User: The target is the TnpV protein from Vagococcus: MEHSQLSVYETFNQISSSEEATIYWGKYGRLALSCLKEQAPDVYVKLVMTNKLTPWVHETNEWLTAHRLRLLNKALDAAPLPKEASIKEIADHHIKISASLEETITMELINKIQTTSFVSP
The starting binder is a nanobody: QVQLQESGGGLVQAGGSLRLSCAASGRTDSIFAVGWFRQAPGKEREFVAAIGWSGSSIKYVDSVKGRFTISRDNSKNTVYLEMNSLKPEDTAVYYCGATTNLLLVSPSPGDYDYWGQGTQVTVSS

Folding the sequences together gives this model.
């Protein structure tokens, strides 16, 4: 019996089902995992079986977090606020940009997963 | 888009040390993993070491384990290969490769999209 593989599944399921999972994996780690499972289930299973899922999710979360910051700065530079925007207009502007970024990141992630020629870890 | 430049090669006596650098420029925020490869005359390009974006995923070829250390400084967009206890068989042109795909570190040169020009390392007896 492969206790380590079952243990990884049990730990992962517990983490992914709670707000604590967001802290442990990071927001984009959870997104990456969800996209991987949906878009490339064969790769997901391979990473689990070889104990490479945790490092993959960690690396991907760190990369996406840094990538989001770059996209945010670029979006704010491209769409500056009006000179005399109210506090509400500023907040609404940032909410719109943030929602658009999350869509962009999700689509980029799905595309990368679909077009990556994953190698066996 | 992504340009890589190796540096730090040279001539060293057996048992000596060198530190190679792979400096990235261009769209460096798209780089996920970096690998070091080497090619001796008349031989195929050989995997040496690779490192993931956070630095926590690292792989070495068995012949360099314990002697070489790969590391990464994302603030400088630079990956390093510290080579200690060098042997004449380490003589080669060393190349760094980078991928923008979501791959864990890989020993296959075909998994890397961008390459530097290489830096010569020569280890004399």
Where do they meet?

Reply: On a mostly helical surface. CDR1 and CDR2 cover target E59 and W63, with CDR1 reaching target R70, while CDR3 meets target W56, K112 and the loop around F118. Numbering is sequential along each chain, not by antibody convention. All structures and binding effects here are computed, and only experiments could confirm them. The starting binder is our first reference.

User: Binder L102 packs against target W56 and K112, while binder D111 grazes target S117 and V119. Is L102→V + D111→W predicted to weaken binding?

Reply: Yes, it is, and no reliable pose emerges. Valine may be too short to span those side chains, though the bulky tryptophan could also be responsible.

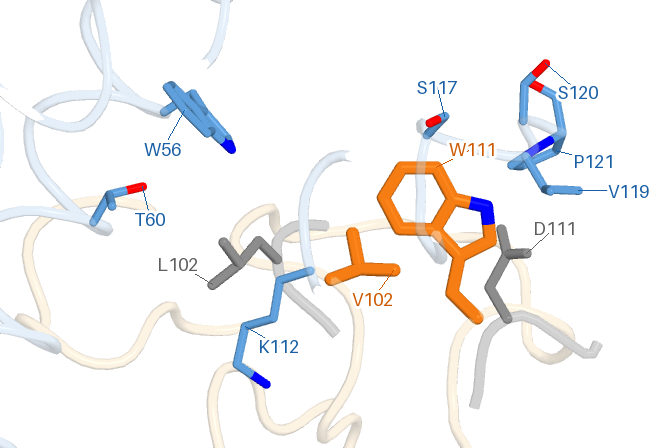
L102→V + D111→W near target W56, K112 and V119, with old side chains gray, new ones orange and target residues blue. Each close-up shows one of several predicted models, with close polar atoms joined by dashes; the discussion ignores those that don't recur across predictions.

User: Binder S30 and I31 brush target W63, and binder L104 rests on target K52, P55 and W56. Is the S30→T + I31→R + L104→M mutant expected to bind worse?

Reply: Yes, far worse by prediction, with no trustworthy placement. Flexible methionine may fit that patch poorly, or arginine may bring unwelcome charge.

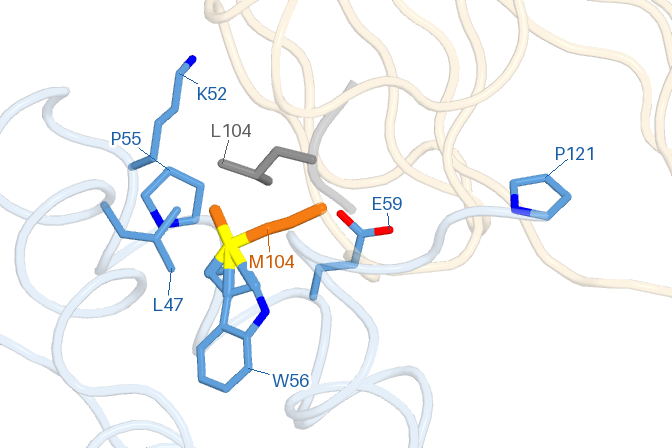
L104→M beside target K52, P55 and W56.

User: Binder D29 forms a salt bridge with target R70. Is D29→Q + L104→I tolerated without loss of predicted affinity?

Reply: No, predicted affinity falls sharply, and the pose is uncertain. Glutamine removes the charge pairing, and isoleucine branches nearer the backbone, which might disturb packing against target W56.

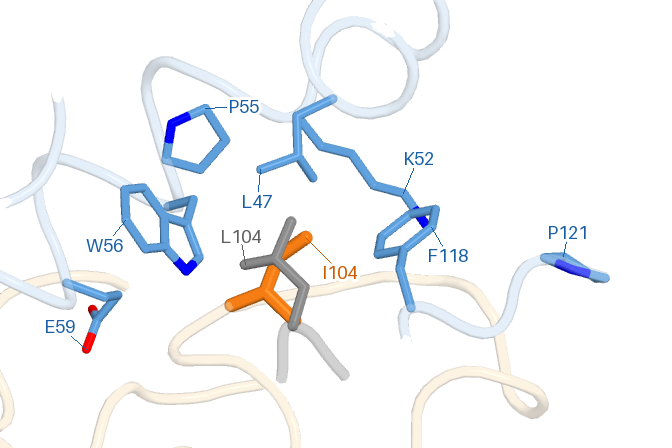
L104→I beside target K52, P55 and W56.

User: Binder F32 lies against target E59, T60 and W63, and binder W53 against target E62, W63 and A66. With F32→L + W53→H, would the modelled binder hold more firmly?

Reply: No, less firmly, in the prediction. The new contacts are unresolved, but two smaller side chains probably cover less of this helix.

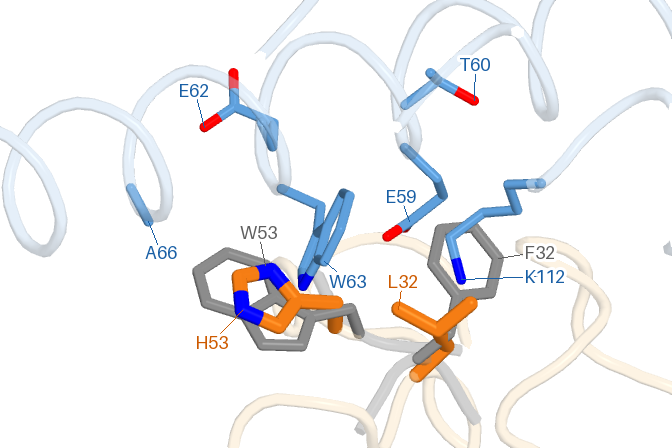
F32→L + W53→H near target E59, W63 and A66.

User: Binder T100 makes a backbone hydrogen bond with target K112, and binder L103 leans on target F118. Does T100→V + L103→T weaken computed binding?

Reply: Yes, modelled binding weakens. Binder V100 keeps the bond, but T103 only skims target T116 and S117. Binder W53 also loses contacts with target E59 and E62, so the cost may extend beyond the missing packing on target F118.

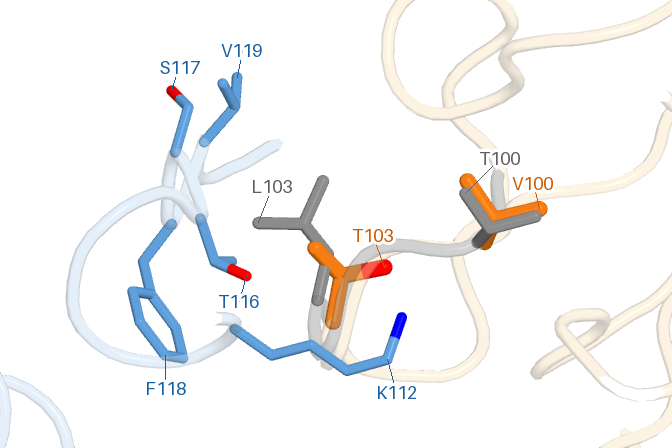
T100→V + L103→T near target K112, T116 and F118.

User: Is S30→D + L103→V, changing the residues beside target W63 and F118, predicted to bind worse?

Reply: No, it is expected to bind about equally, so the reference stays. Binder V103 also leaves target F118, and binder W53 loses contacts. However, binder P107 gains packing on target P121, and binder D29 a backbone hydrogen bond with target R70. Those gains may compensate.

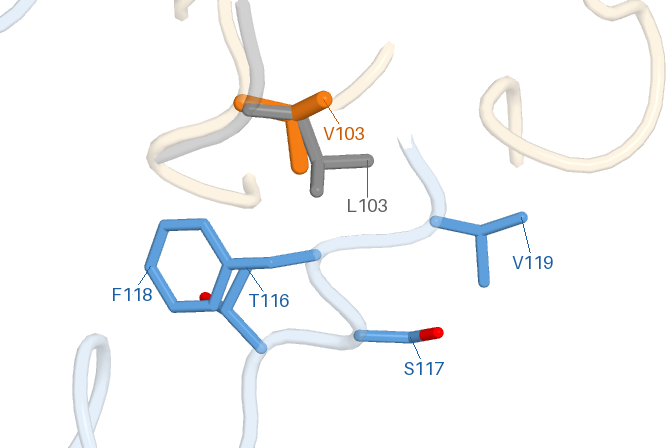
L103→V near target T116, S117 and F118.

User: Binder S54 and S56 both hydrogen-bond to target E59. Is S54→I + S56→N tolerated without loss of modelled affinity?

Reply: No, computed affinity drops, and no dependable pose remains. Small hydroxyls suit a carboxylate; isoleucine has none, and asparagine may place its donor differently.

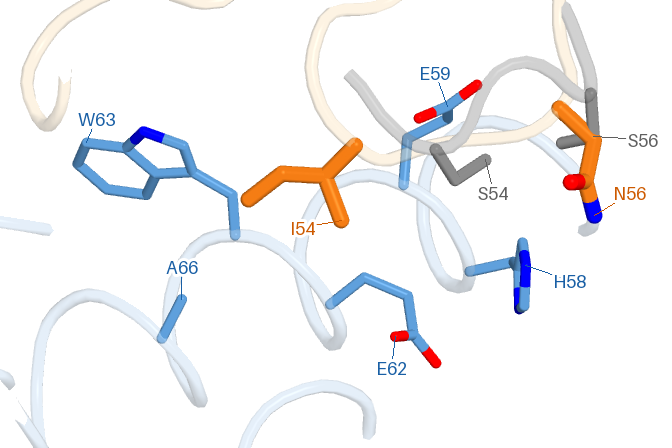
S54→I + S56→N laid onto the reference pose, near target E59 and E62.

User: Back at the aromatic pair on target W63, would F32→N + W53→F give a firmer predicted hold?

Reply: No, a much looser one is predicted, and the placement is unclear. Asparagine swaps a nonpolar ring for a small polar group, and phenylalanine offers less surface than tryptophan. Either could undermine packing on the helix.

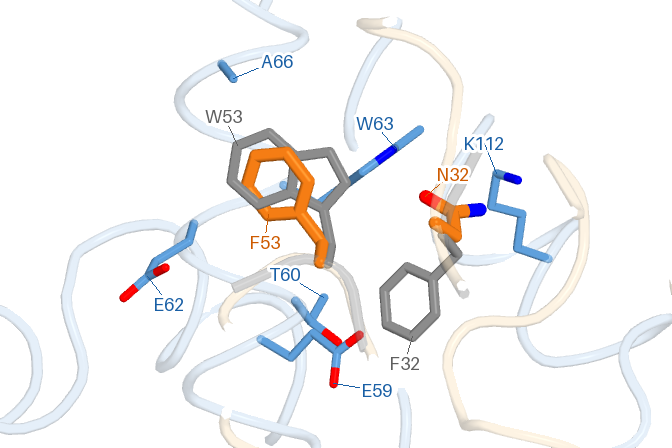
F32→N + W53→F near target E59, T60, W63 and A66.

User: Does S54→L + L104→F, at the contacts with target E59 and W56, weaken predicted binding?

Reply: Yes, it does, leaving no clear pose. Leucine cannot replace serine's side-chain hydrogen bond, and phenylalanine may crowd its patch; either or both could matter.

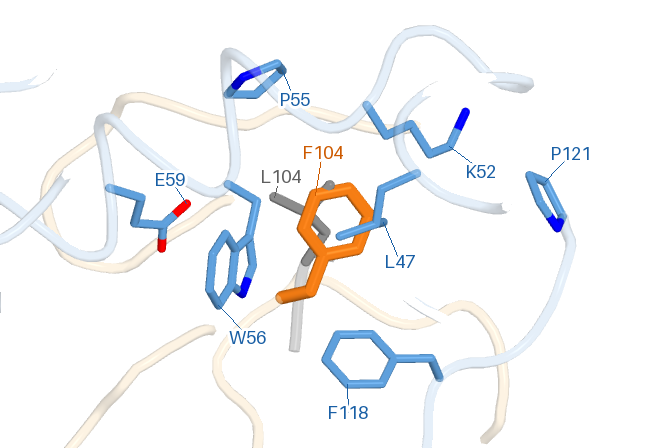
L104→F beside target K52, P55 and W56.

User: Binder G52 just reaches target E59, while binder T100 and L102 contact target K112. Is the G52→K + T100→Q + L102→W mutant expected to bind worse?

Reply: Yes, much worse, according to the prediction. The mutant cannot be placed reliably. All three residues grow, so crowding is plausible.

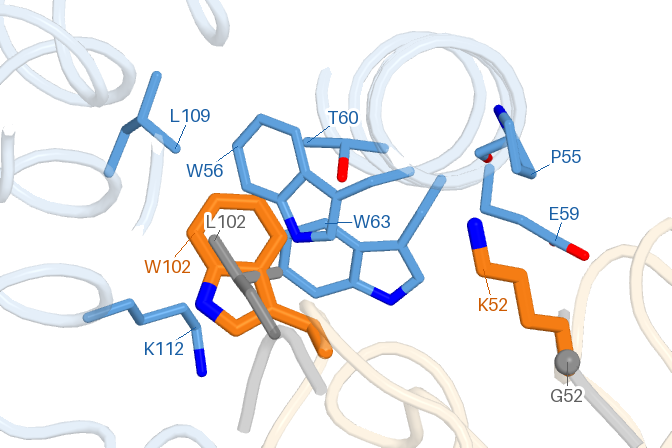
G52→K + L102→W laid onto the reference pose, near target W56, E59 and K112.

User: Binder S30 lightly touches target W63, and binder I58 has no lasting contact. Is S30→V + I58→K tolerated without loss of computed affinity?

Reply: Yes, and predicted affinity even improves, so this mutant becomes the reference. Binder V30 still only brushes target W63, and binder K58 finds no steady partner. Elsewhere, binder D29 gains a backbone hydrogen bond with target R70, and binder L104 reaches target E59. The benefit may be indirect, and neither mutation can be credited alone.

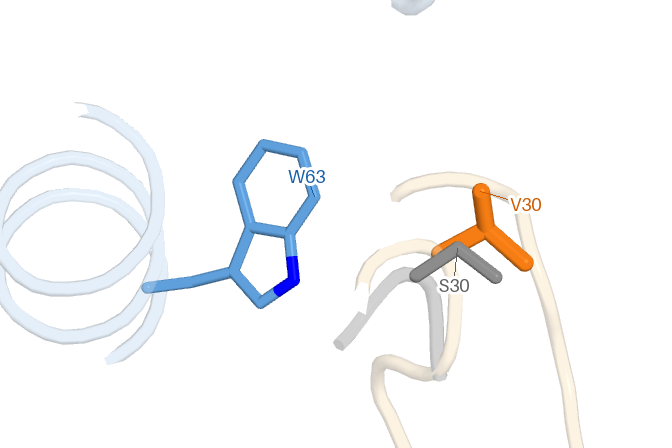
S30→V beside target W63.

User: Binder S57 hydrogen-bonds to target E59, binder L103 rests on target F118, and binder S106 has no stable contact. With S57→H + L103→R + S106→Y, would the modelled binder hold more firmly?

Reply: No, it is predicted to hold far less firmly than the new reference. Without a credible pose, the contacts do not explain the loss or single out a mutation.

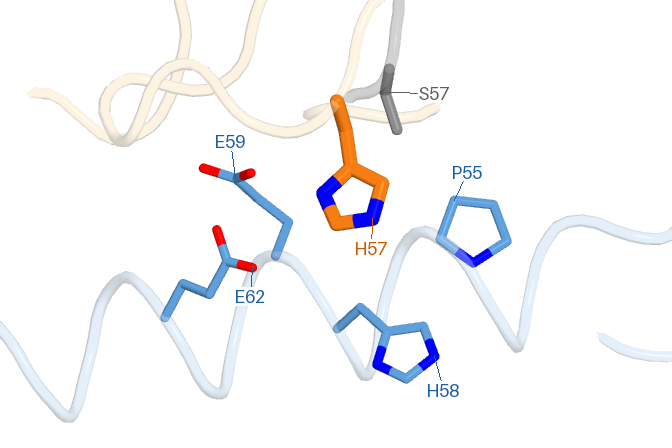
S57→H near target P55, H58 and E59.

User: Binder S54 bonds to target E59, while binder L102 and L103 cover target W56, K112 and F118. Does S54→N + L102→S + L103→W weaken predicted binding?

Reply: Yes, modelled binding weakens greatly, and the pose is unresolved. Serine probably gives up leucine's nonpolar packing, while asparagine and tryptophan may fit their sites awkwardly.

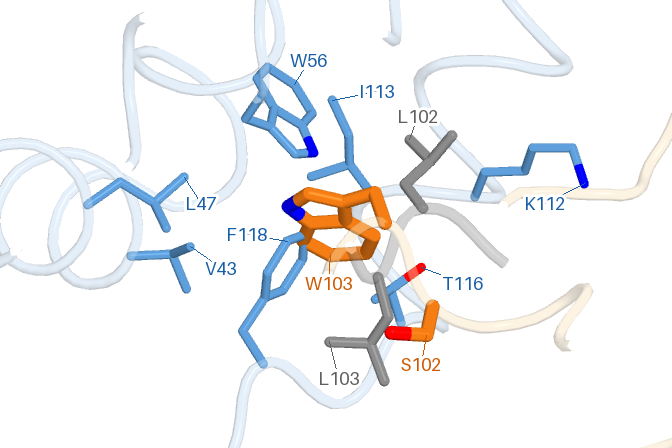
L102→S + L103→W laid onto the reference pose, near target W56, K112 and F118.

User: Binder A33 has no lasting target contact. Is A33→S + S57→H + L103→R, again altering the contacts with target E59 and F118, expected to bind worse?

Reply: No, it is predicted to bind better, and it becomes the reference. Binder H57 trades hydrogen bonds for packing against target P55 and E59, while binder R103 grazes target S117 and F118. Binder L102 gains packing on target T60 and W63, which may help outweigh hydrogen bonds lost at binder D29, S56 and T100. Since S57→H + L103→R fares badly alongside S106→Y, the accompanying mutation evidently matters.

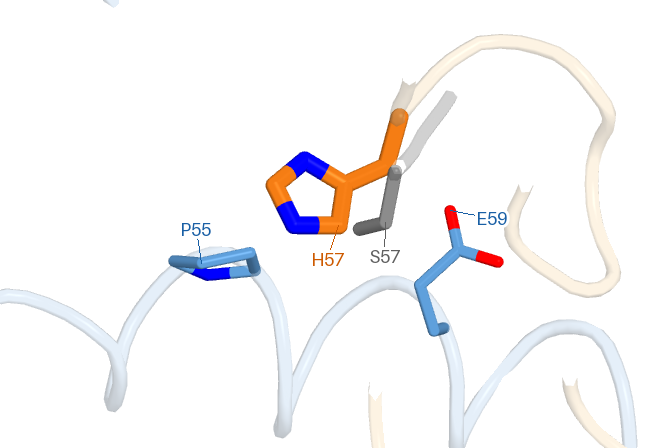
S57→H beside target P55 and E59.

User: Binder D29 now contacts target W63 and R70, and binder L104 sits against target K52, P55, W56 and E59. Is D29→L + L104→F tolerated without loss of predicted affinity?

Reply: No, computed affinity falls steeply, with no convincing placement. Leucine removes the negative charge beside target R70, and phenylalanine may again be too bulky. Their effects cannot be separated.

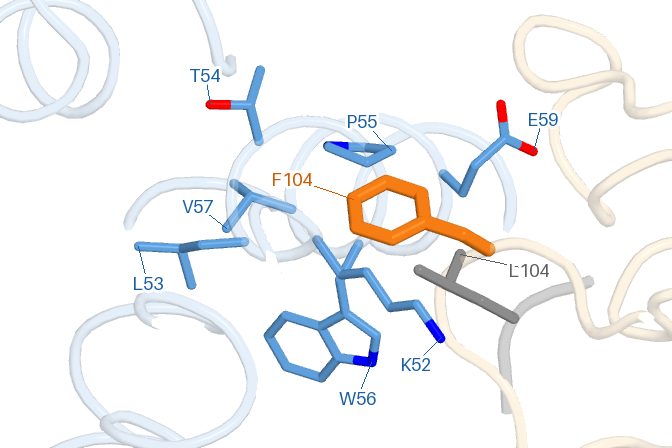
L104→F laid onto the reference pose, near target K52, P55 and W56.

User: Neither binder V105 nor S106 touches the target steadily. Would V105→G + S106→Y give a firmer modelled hold?

Reply: Yes, a firmer one is predicted, and both mutations are kept. Binder Y106 packs against target K52 and forms a backbone hydrogen bond with it, although binder D29 loses its bond to target W63 and binder L104 leaves target E59. Glycine may let the loop bend to seat the ring along the lysine. That could explain why tyrosine fares differently beside valine, but the earlier mutant also lacks A33→S.

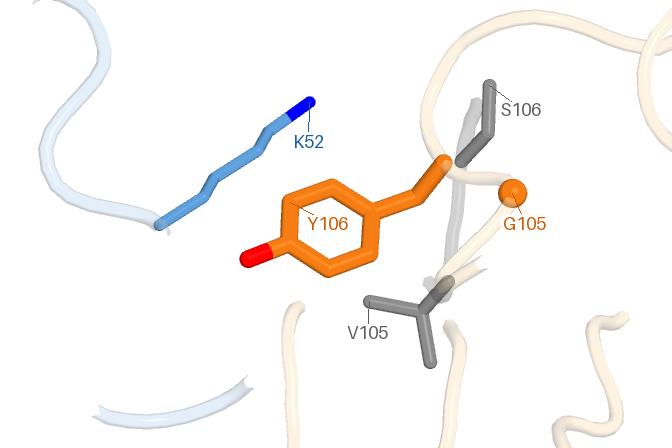
V105→G + S106→Y beside target K52.

User: Which design is best overall?

Reply: This last mutant, which is predicted to bind far better than the start and has a confidently modelled interface. It carries S30→V + A33→S + S57→H + I58→K + L103→R + V105→G + S106→Y.
Its sequence is: QVQLQESGGGLVQAGGSLRLSCAASGRTDVIFSVGWFRQAPGKEREFVAAIGWSGSHKKYVDSVKGRFTISRDNSKNTVYLEMNSLKPEDTAVYYCGATTNLRLGYPSPGDYDYWGQGTQVTVSS

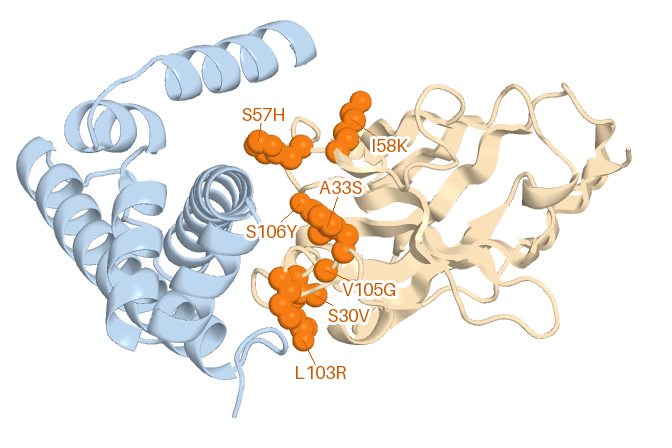
The whole final complex, with the target pale blue, the binder pale orange and side chains that differ from the start as orange spheres.

User: What does this target want from a binder?

Reply: The predictions favor aromatic binder F32 and W53 against the helix bearing target W63, leucines at binder 102 and 104 around target W56, a small hydroxyl at binder 54 for target E59, and aspartate at binder 29 beside target R70. In suitable combinations, they also favor rings that extend the interface: binder H57 on target Y9, P55 and E59, and binder Y106, preceded by glycine, on target K52. Binder 103 is more permissive, with arginine finally lying against target T116 and F118.

They disfavor mutants that shrink the aromatic pair, reshape those two leucines, enlarge binder S54 or neutralize binder D29. Every mutant combines changes, so these preferences for individual positions remain inferences.